The target was a DUF4440 domain-containing protein from Deinococcus.

Target sequence: MTAASGAPLSDLDEVLTLDDLWNAAYHLRDPQRMAGVLADDWMAFFPDGTVVFKADLLEGMMRNDPSALVFERHASRVYGDAAITRGTLYADGQRVQSFFRVFARRAGVWQAVSVQVVP

Starting minibinder sequence: FSLSDLDEDIIIYYFANLSKKDAKNFVQLFLEYNGLKLSEDDDGDQPFDVEASIFPAKNGYVVEIVLRRK

Modelled complex:
């Protein structure tokens, strides 16, 4: 668990905190928490060419059944003010999707700025 | 998973909403993370031809990475 009080966290710690909060927002069906993780211009790219924007994600997440979701993080890396995490989502024990999440530090604040879903 | 485990002959990835500097950094990050080189730097050993493009969009820069299976 990380906190933003007192001493600064490492860039990687901040990114991993956001990555974890992203997952937690799905588990909790909590669009306000999700909105705090995603940049206002956040967008998702899907393999079929579909693009999803932040407002669409927040609206749609209330329709998810969170009870059997499991997220696995495979890797993470920070380079300057950009970062990537790679993960896989399972639903009811079945692999649903893998993804690359992209984070950027803007004015001293890390935010999720995009995701590319992999088949 | 591994990129080599995918069945597709052509894979196109987009990563958006980066500053120009961050888009350049992200290309390097993605390549190093996946053990890849751009086709212009490739010594012939990797399973994909890899091209990266960075272009402006309404809300910053977009990185496009195209992998073509050899």
């Amino acid at each position: 668990m990380t906190a933003a009080s007192g001493a600064p966290l490492s860039d990687l710690d901040e990114v991993l905190t956001l990555d974890d909060l992203w997952n937690a927002a799905y588990h909790l069906r909590d669009p306000q928490r999700m909105a705090g993780v995603l940049a206002d211009d956040w967008m998702a790219f899907f393999p079929d060419g579909t693009v999803v924007f932040k407002a669409d994600l927040l609206e749609g997440m209330m329709r998810n059944d969170p009870s059997a979701l499991v997220f696995e993080r495979h890797a993470s890396r920070v380079y300057g003010d950009a970062a990537i995490t790679r993960g896989t989502l399972y639903a009811d024990g079945q692999r649903v999707q893998s993804f690359f999440r992209v984070f950027a530090r803007r004015a001293g604040v890390w935010q999720a700025v995009s995701v590319q879903v992999v088949p | 998973f591994s990129l080599s485990d995918l069945d597709e002959d052509i894979i196109i990835y987009y990563f958006a909403n980066l500053s120009k500097k961050d888009a350049k950094n992200f290309v390097q990050l993605f390549l190093e993370y996946n053990g890849l080189k751009l086709s212009e730097d490739d010594d012939g050993d990797q399973p994909f031809d890899v091209e990266a493009s960075i272009f402006p969009a309404k809300n910053g820069y977009v990185v496009e990475i195209v992998l073509r299976r050899k």

All complex structures and effects on binding described here were computed, not measured.

## Phe26 to Val, Gln28 to Lys

The first mutant combined Phe26 to Val and Gln28 to Lys in the binder's first helix, and predicted affinity improved greatly. Phe26 had rested on target Ile84 and Val102, whereas Val26 only grazed them and Ala82. Lys28 brushed target Tyr79, where Gln28 had lacked a steady partner. Binder Asn17 also gained target Met43, and binder Leu29 gained target Ala82. A smaller residue at 26 may have let the helix settle closer, but neither mutation was tested alone. This mutant became the baseline.

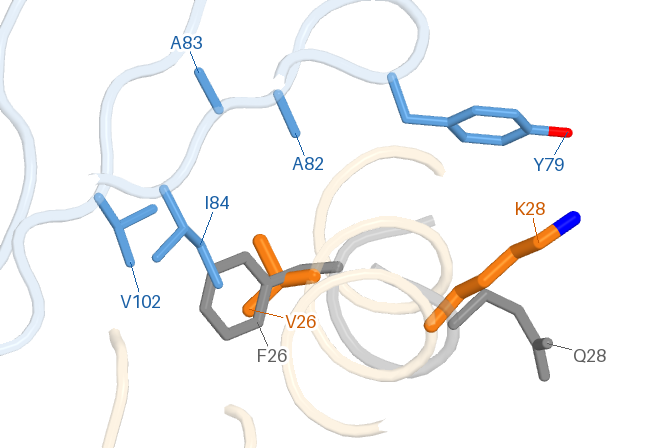
Phe26 to Val and Gln28 to Lys, with old side chains in gray, new ones in orange, and target Tyr79, Ala82, Ile84 and Val102 in blue. Only one of the repeated predictions is pictured each time, with dashes for its possible hydrogen bonds; the text follows the consensus of the predictions, so the two can differ.

## Asp22 to Lys

Predicted binding after Asp22 to Lys, in the same helix, was weaker. Asp22 had touched target Ala82 and the like-charged Asp81. Lysine kept both contacts, reached target Ala104 and hydrogen-bonded to the backbone of target Arg105. These seemingly favorable changes did not explain the loss, and Asp22 stayed.

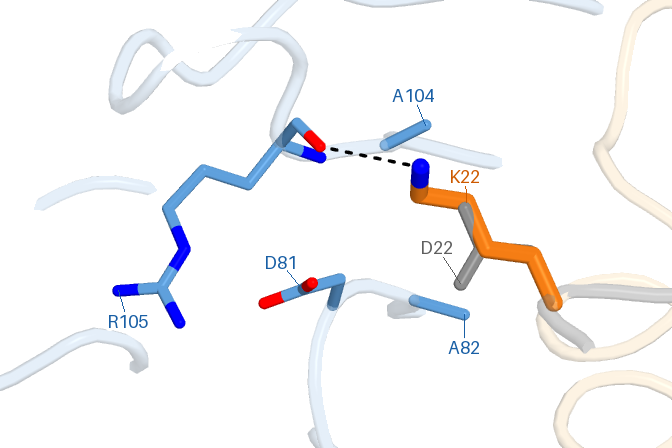
Asp22 to Lys beside target Asp81, Ala82, Ala104 and Arg105.

## Glu32 to Leu

For Glu32 to Leu, the computed verdict was a loss. The helix glutamate had formed a salt bridge with target Arg77, which leucine hardly reached. Removing the charge pair was the likely cost, and the baseline kept Glu32.

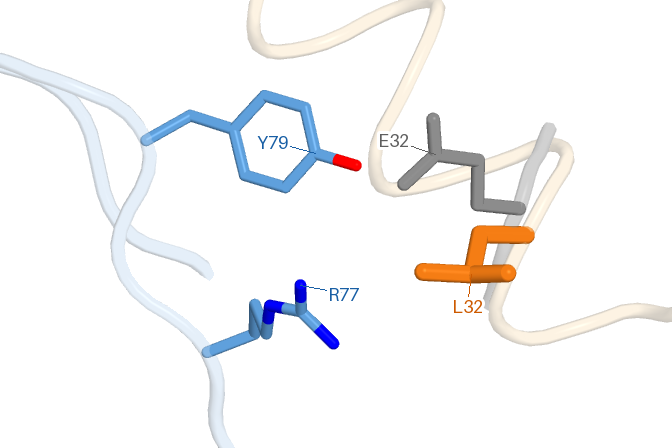
Glu32 to Leu near target Arg77 and Tyr79.

## Ile12 to His, Ala16 to Met

Together, Ile12 to His and Ala16 to Met in the binder's first strand were predicted to leave it bound far less tightly. Ile12 had only skimmed target Gln116, but Ala16 had sat against target Met43 and Phe45, with a backbone hydrogen bond to Ser114. The mutant could not be placed reliably on the target. Methionine may have crowded the strand pairing, although histidine could have contributed. Neither was kept.

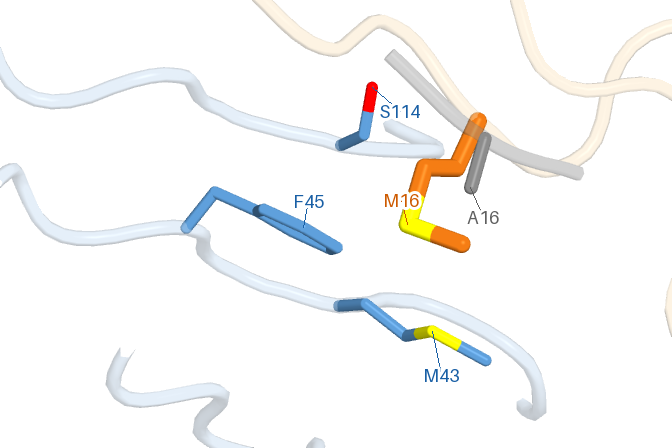
Ala16 to Met with target Met43, Phe45 and Ser114.

## Tyr14 to Leu, Ala16 to Lys

Taken as a pair, Tyr14 to Leu and Ala16 to Lys appeared to disfavor modelled binding strongly. Both original strand residues had leaned on target Phe45, and Tyr14 had made a backbone hydrogen bond to target Gln116. No trustworthy complex emerged. Lost aromatic packing, a long charged chain in alanine's small space, or both could have been responsible. The baseline stood.

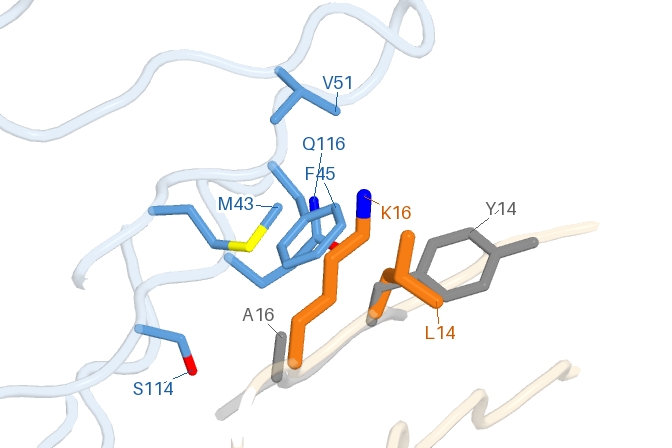
Tyr14 to Leu and Ala16 to Lys, laid onto the earlier pose, with target Met43, Phe45, Ser114 and Gln116.

## Asp22 to Tyr

The Asp22 to Tyr mutant was predicted to be a severely impaired binder. Aspartate had held a spot beside target Asp81 and Ala82, while tyrosine left the binding geometry uncertain. Since lysine had also lost ground, this helix position may prefer a short side chain. Asp22 was retained.

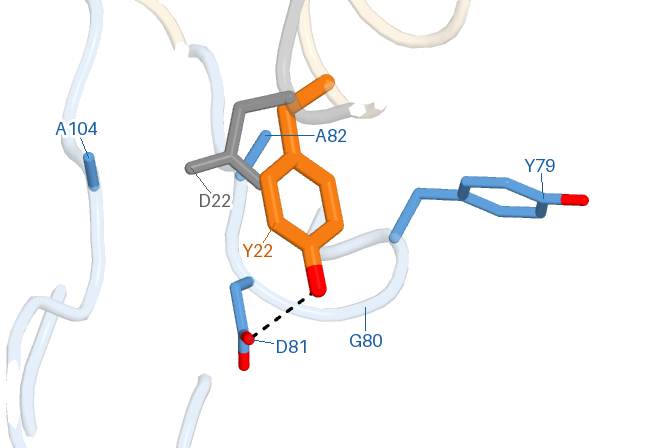
Asp22 to Tyr near target Tyr79, Asp81, Ala82 and Ala104.

## Tyr33 to Arg

With Tyr33 to Arg in the helix, predicted affinity worsened sharply. Tyrosine had lain against target Ala75, Arg86 and Phe100 and hydrogen-bonded to the target backbone at Ala75, Ser76 and Arg86. The mutant had no dependable placement and was dropped. A positive charge plausibly fitted poorly between a target arginine and a nonpolar ring.

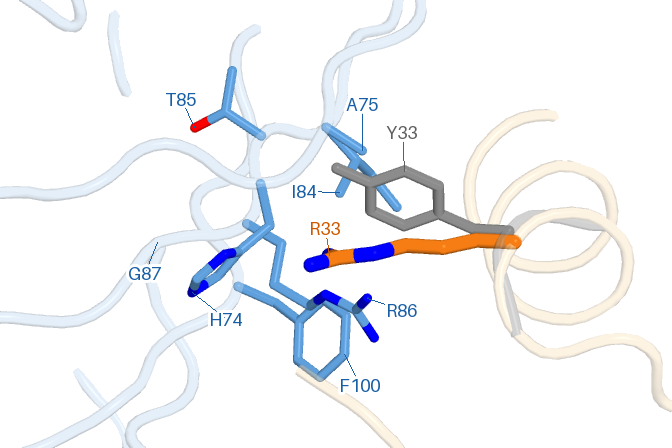
Tyr33 to Arg, laid onto the earlier pose, with target Ala75, Ile84, Arg86 and Phe100.

## Phe15 to Val

Computed binding after Phe15 to Val was much weaker. From the binder's first strand, the ring had spanned target Phe100, Val102 and Gln116. Valine gave no convincing bound structure, perhaps because it was too short to cover this largely hydrophobic stretch of sheet. Phe15 remained.

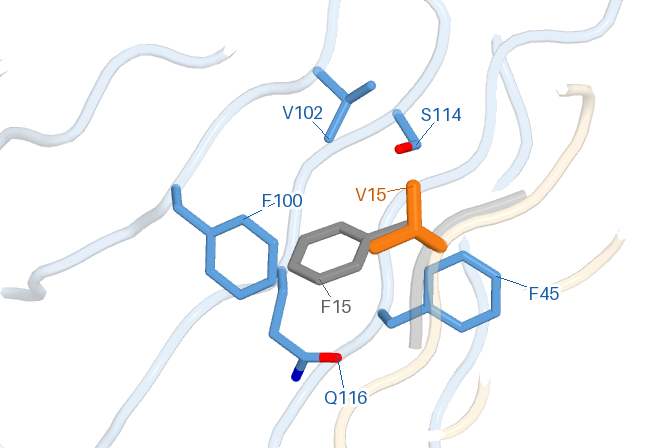
Phe15 to Val with target Phe100, Val102, Ser114 and Gln116.

## Tyr13 to Ile

Tyr13 to Ile, on the same strand, came out as a predicted gain. Tyrosine had contacted target Phe100, Gln116 and Val118, and isoleucine kept only Gln116. However, binder Leu3 now reached target Phe100, and binder Phe1 picked up target Arg95 and Ser98. The smaller, strand-favoring residue may have made room for the binder's N-terminal loop. Ile13 joined the baseline.

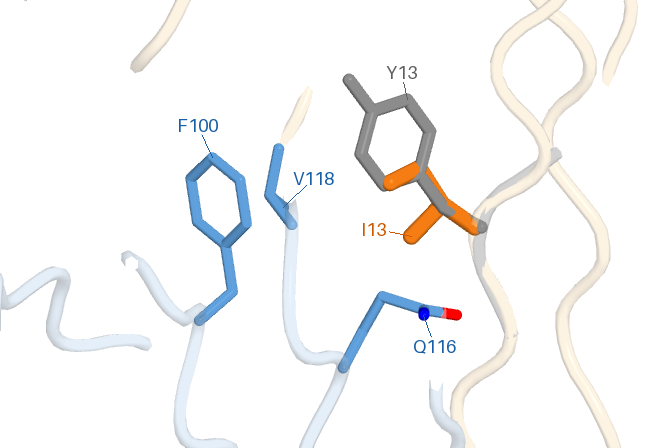
Tyr13 to Ile facing target Phe100, Gln116 and Val118.

## Ile13 to Lys

Ile13 to Lys was expected to leave the binder holding the target far less tightly. Isoleucine had rested against target Gln116, but the lysine mutant's position was unresolved. A charge was probably costly so near the nonpolar target Phe100 and Val118, and Ile13 was kept.

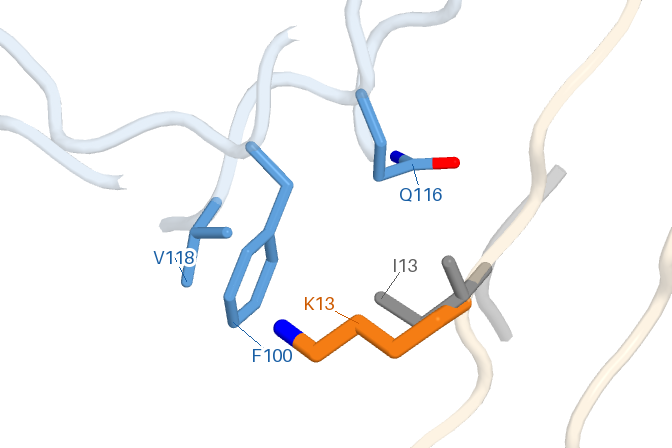
Ile13 to Lys beside target Phe100, Gln116 and Val118.

## Glu8 to Arg, Leu29 to His

Taken together, Glu8 to Arg and Leu29 to His appeared highly unfavorable for predicted binding. In the binder's loop, Arg8 touched target Pro119 as Glu8 had. In the helix, Leu29 had nestled among target Arg77, Tyr79, Ala82, Ala83 and Ile84, whereas histidine retained only Tyr79. Binder Phe15 also lost target Ser114 and Gln116, and binder Phe1 changed partners. The contacts pointed toward position 29, though the pair did not isolate it. Both mutations were discarded.

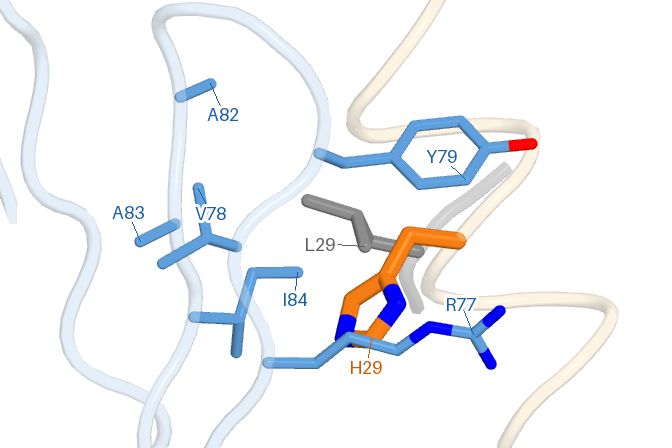
Leu29 to His with target Arg77, Tyr79, Ala82, Ala83 and Ile84.

## Leu29 to Arg

The Leu29 to Arg mutant was computed to be a far poorer binder. Leucine's snug fit between target Tyr79 and Ile84 gave way to a complex too uncertain to interpret. This single mutation suggested that the site suited a compact hydrophobic group over a long charged one. The baseline was unchanged.

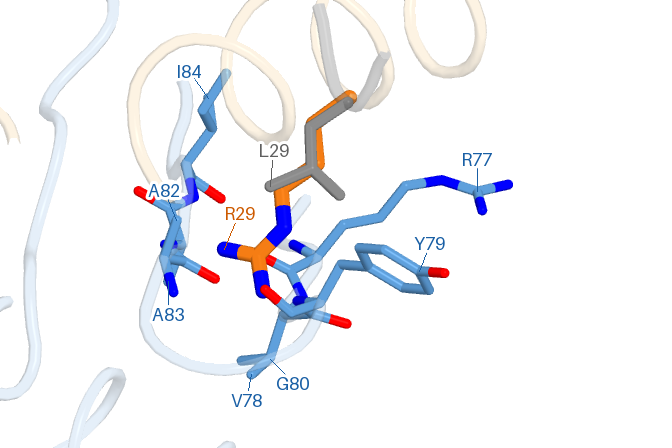
Leu29 to Arg, laid onto the earlier pose, among target Arg77, Tyr79, Ala82 and Ile84.

## Ile13 to Tyr, Phe30 to Val

With Ile13 to Tyr in the strand and Phe30 to Val in the helix, predicted affinity was roughly maintained. Tyr13 regained target Phe100 and Val118, while binder Phe1 lost target Arg95, Ser98 and a backbone hydrogen bond to Arg86. Val30 kept the phenylalanine's contact with target Phe100 but not Ile84. Because tyrosine had earlier ranked below isoleucine, Val30 may have offset its cost. The pair was not carried forward.

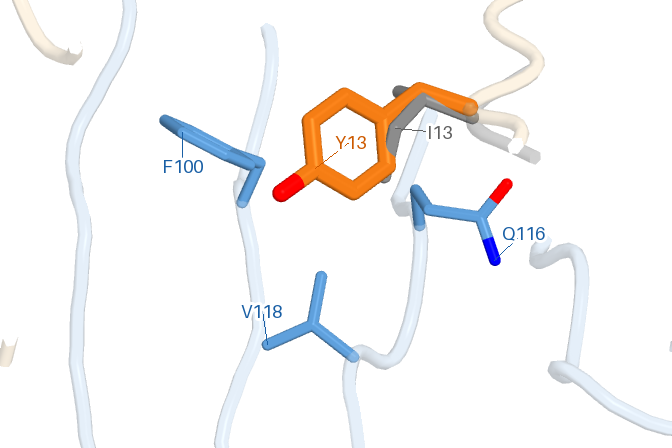
Ile13 to Tyr with target Phe100, Gln116 and Val118.

## Ile12 to Ser, Phe30 to Tyr

Modelled binding after Ile12 to Ser and Phe30 to Tyr was weaker. Ser12, like isoleucine, only grazed target Gln116, and Tyr30 held target Phe100 but gave up Ile84. In the binder's loop, Leu3 left target Phe100, and binder Leu6 and Glu8 left target Pro119. Either a hydroxyl near a nonpolar surface or a less stable strand could have explained this. Neither mutation was adopted.

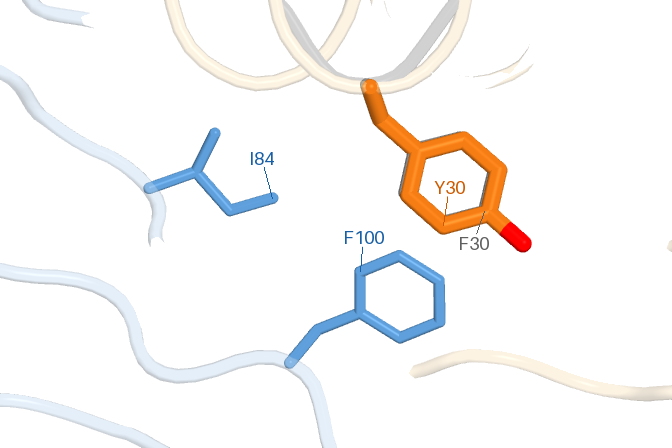
Phe30 to Tyr next to target Ile84 and Phe100.

## Leu29 to Ser

The computed verdict on Leu29 to Ser was a large loss. Of leucine's target partners, serine touched only Tyr79. Binder Ile13 gained target Phe100, but binder Phe15, Asn17 and Tyr33 all shed contacts. Small and large polar replacements had now fared badly alike, implying that hydrophobic filling mattered here. Leu29 stayed.

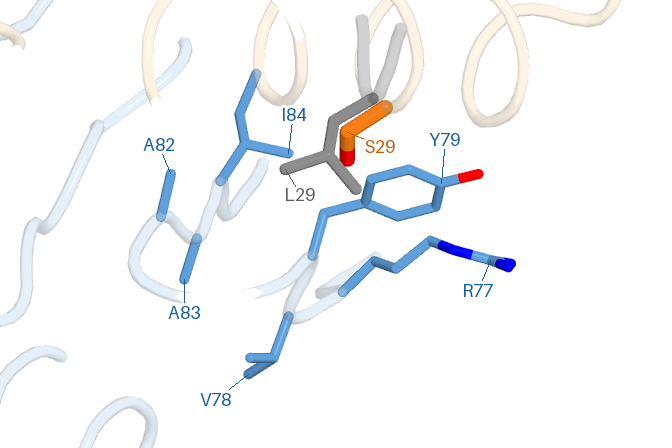
Leu29 to Ser amid target Arg77, Tyr79, Ala82, Ala83 and Ile84.

## Tyr33 to Ile

Tyr33 to Ile was predicted to leave the binder bound much more tightly. Isoleucine gave up tyrosine's packing on target Ala75 and Arg86 and its hydrogen bond to the Ala75 backbone. It kept target Phe100, added Ile84 and made a backbone hydrogen bond to Arg86. Binder Phe1 traded target Arg95 and its own bond to Arg86 for His74, Phe100 and Val118. A compact nonpolar side chain seemed to suit this patch better than tyrosine or arginine, and the mutation was kept.

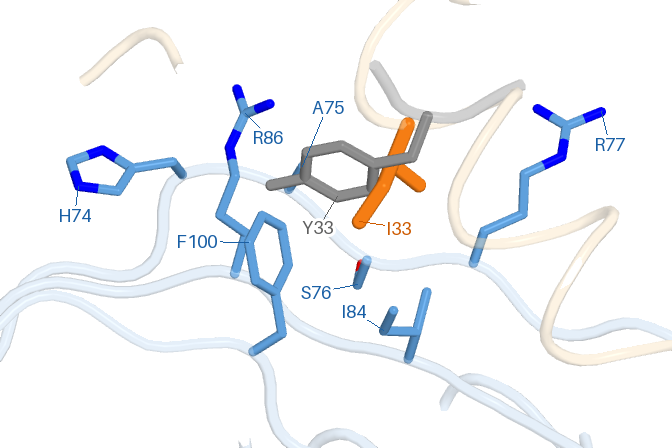
Tyr33 to Ile with target Ala75, Ile84, Arg86 and Phe100.

## Final design and target preferences

The best design carried Tyr13 to Ile, Phe26 to Val, Gln28 to Lys and Tyr33 to Ile. It ranked far above the start, with a confidently predicted interface.

Final sequence: FSLSDLDEDIIIIYFANLSKKDAKNVVKLFLEINGLKLSEDDDGDQPFDVEASIFPAKNGYVVEIVLRRK

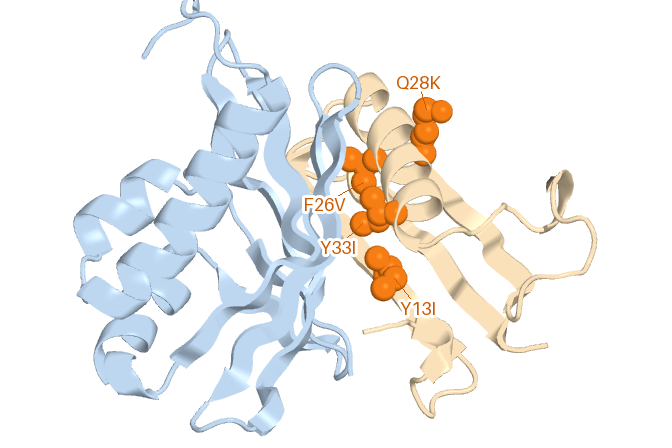
The final complex, with the target in pale blue, the binder in pale orange and side chains that differ from the start as orange spheres.

The predictions favored a binder that paired a strand with target Ser114 and Gln116 and covered the hydrophobic sheet around target Ile84, Phe100 and Val102. On the binder's strand, they preferred a large aromatic at 15 and a branched nonpolar residue at 13. Binder Tyr14 and the small Ala16, both against target Phe45, seemed worth keeping, though they were changed only in double mutants.

On the binder's helix, they favored leucine at 29, a compact hydrophobe at 33, a short aspartate at 22 and an acid at 32 to meet target Arg77. Binder Val26 and Lys28 were favored as a pair, and position 30 appeared to accept phenylalanine or valine. The changes to avoid were positive charge at binder positions 13 and 33, polar residues at 29, bulk at 22 and probably 16, and shrinking the ring at 15 to valine.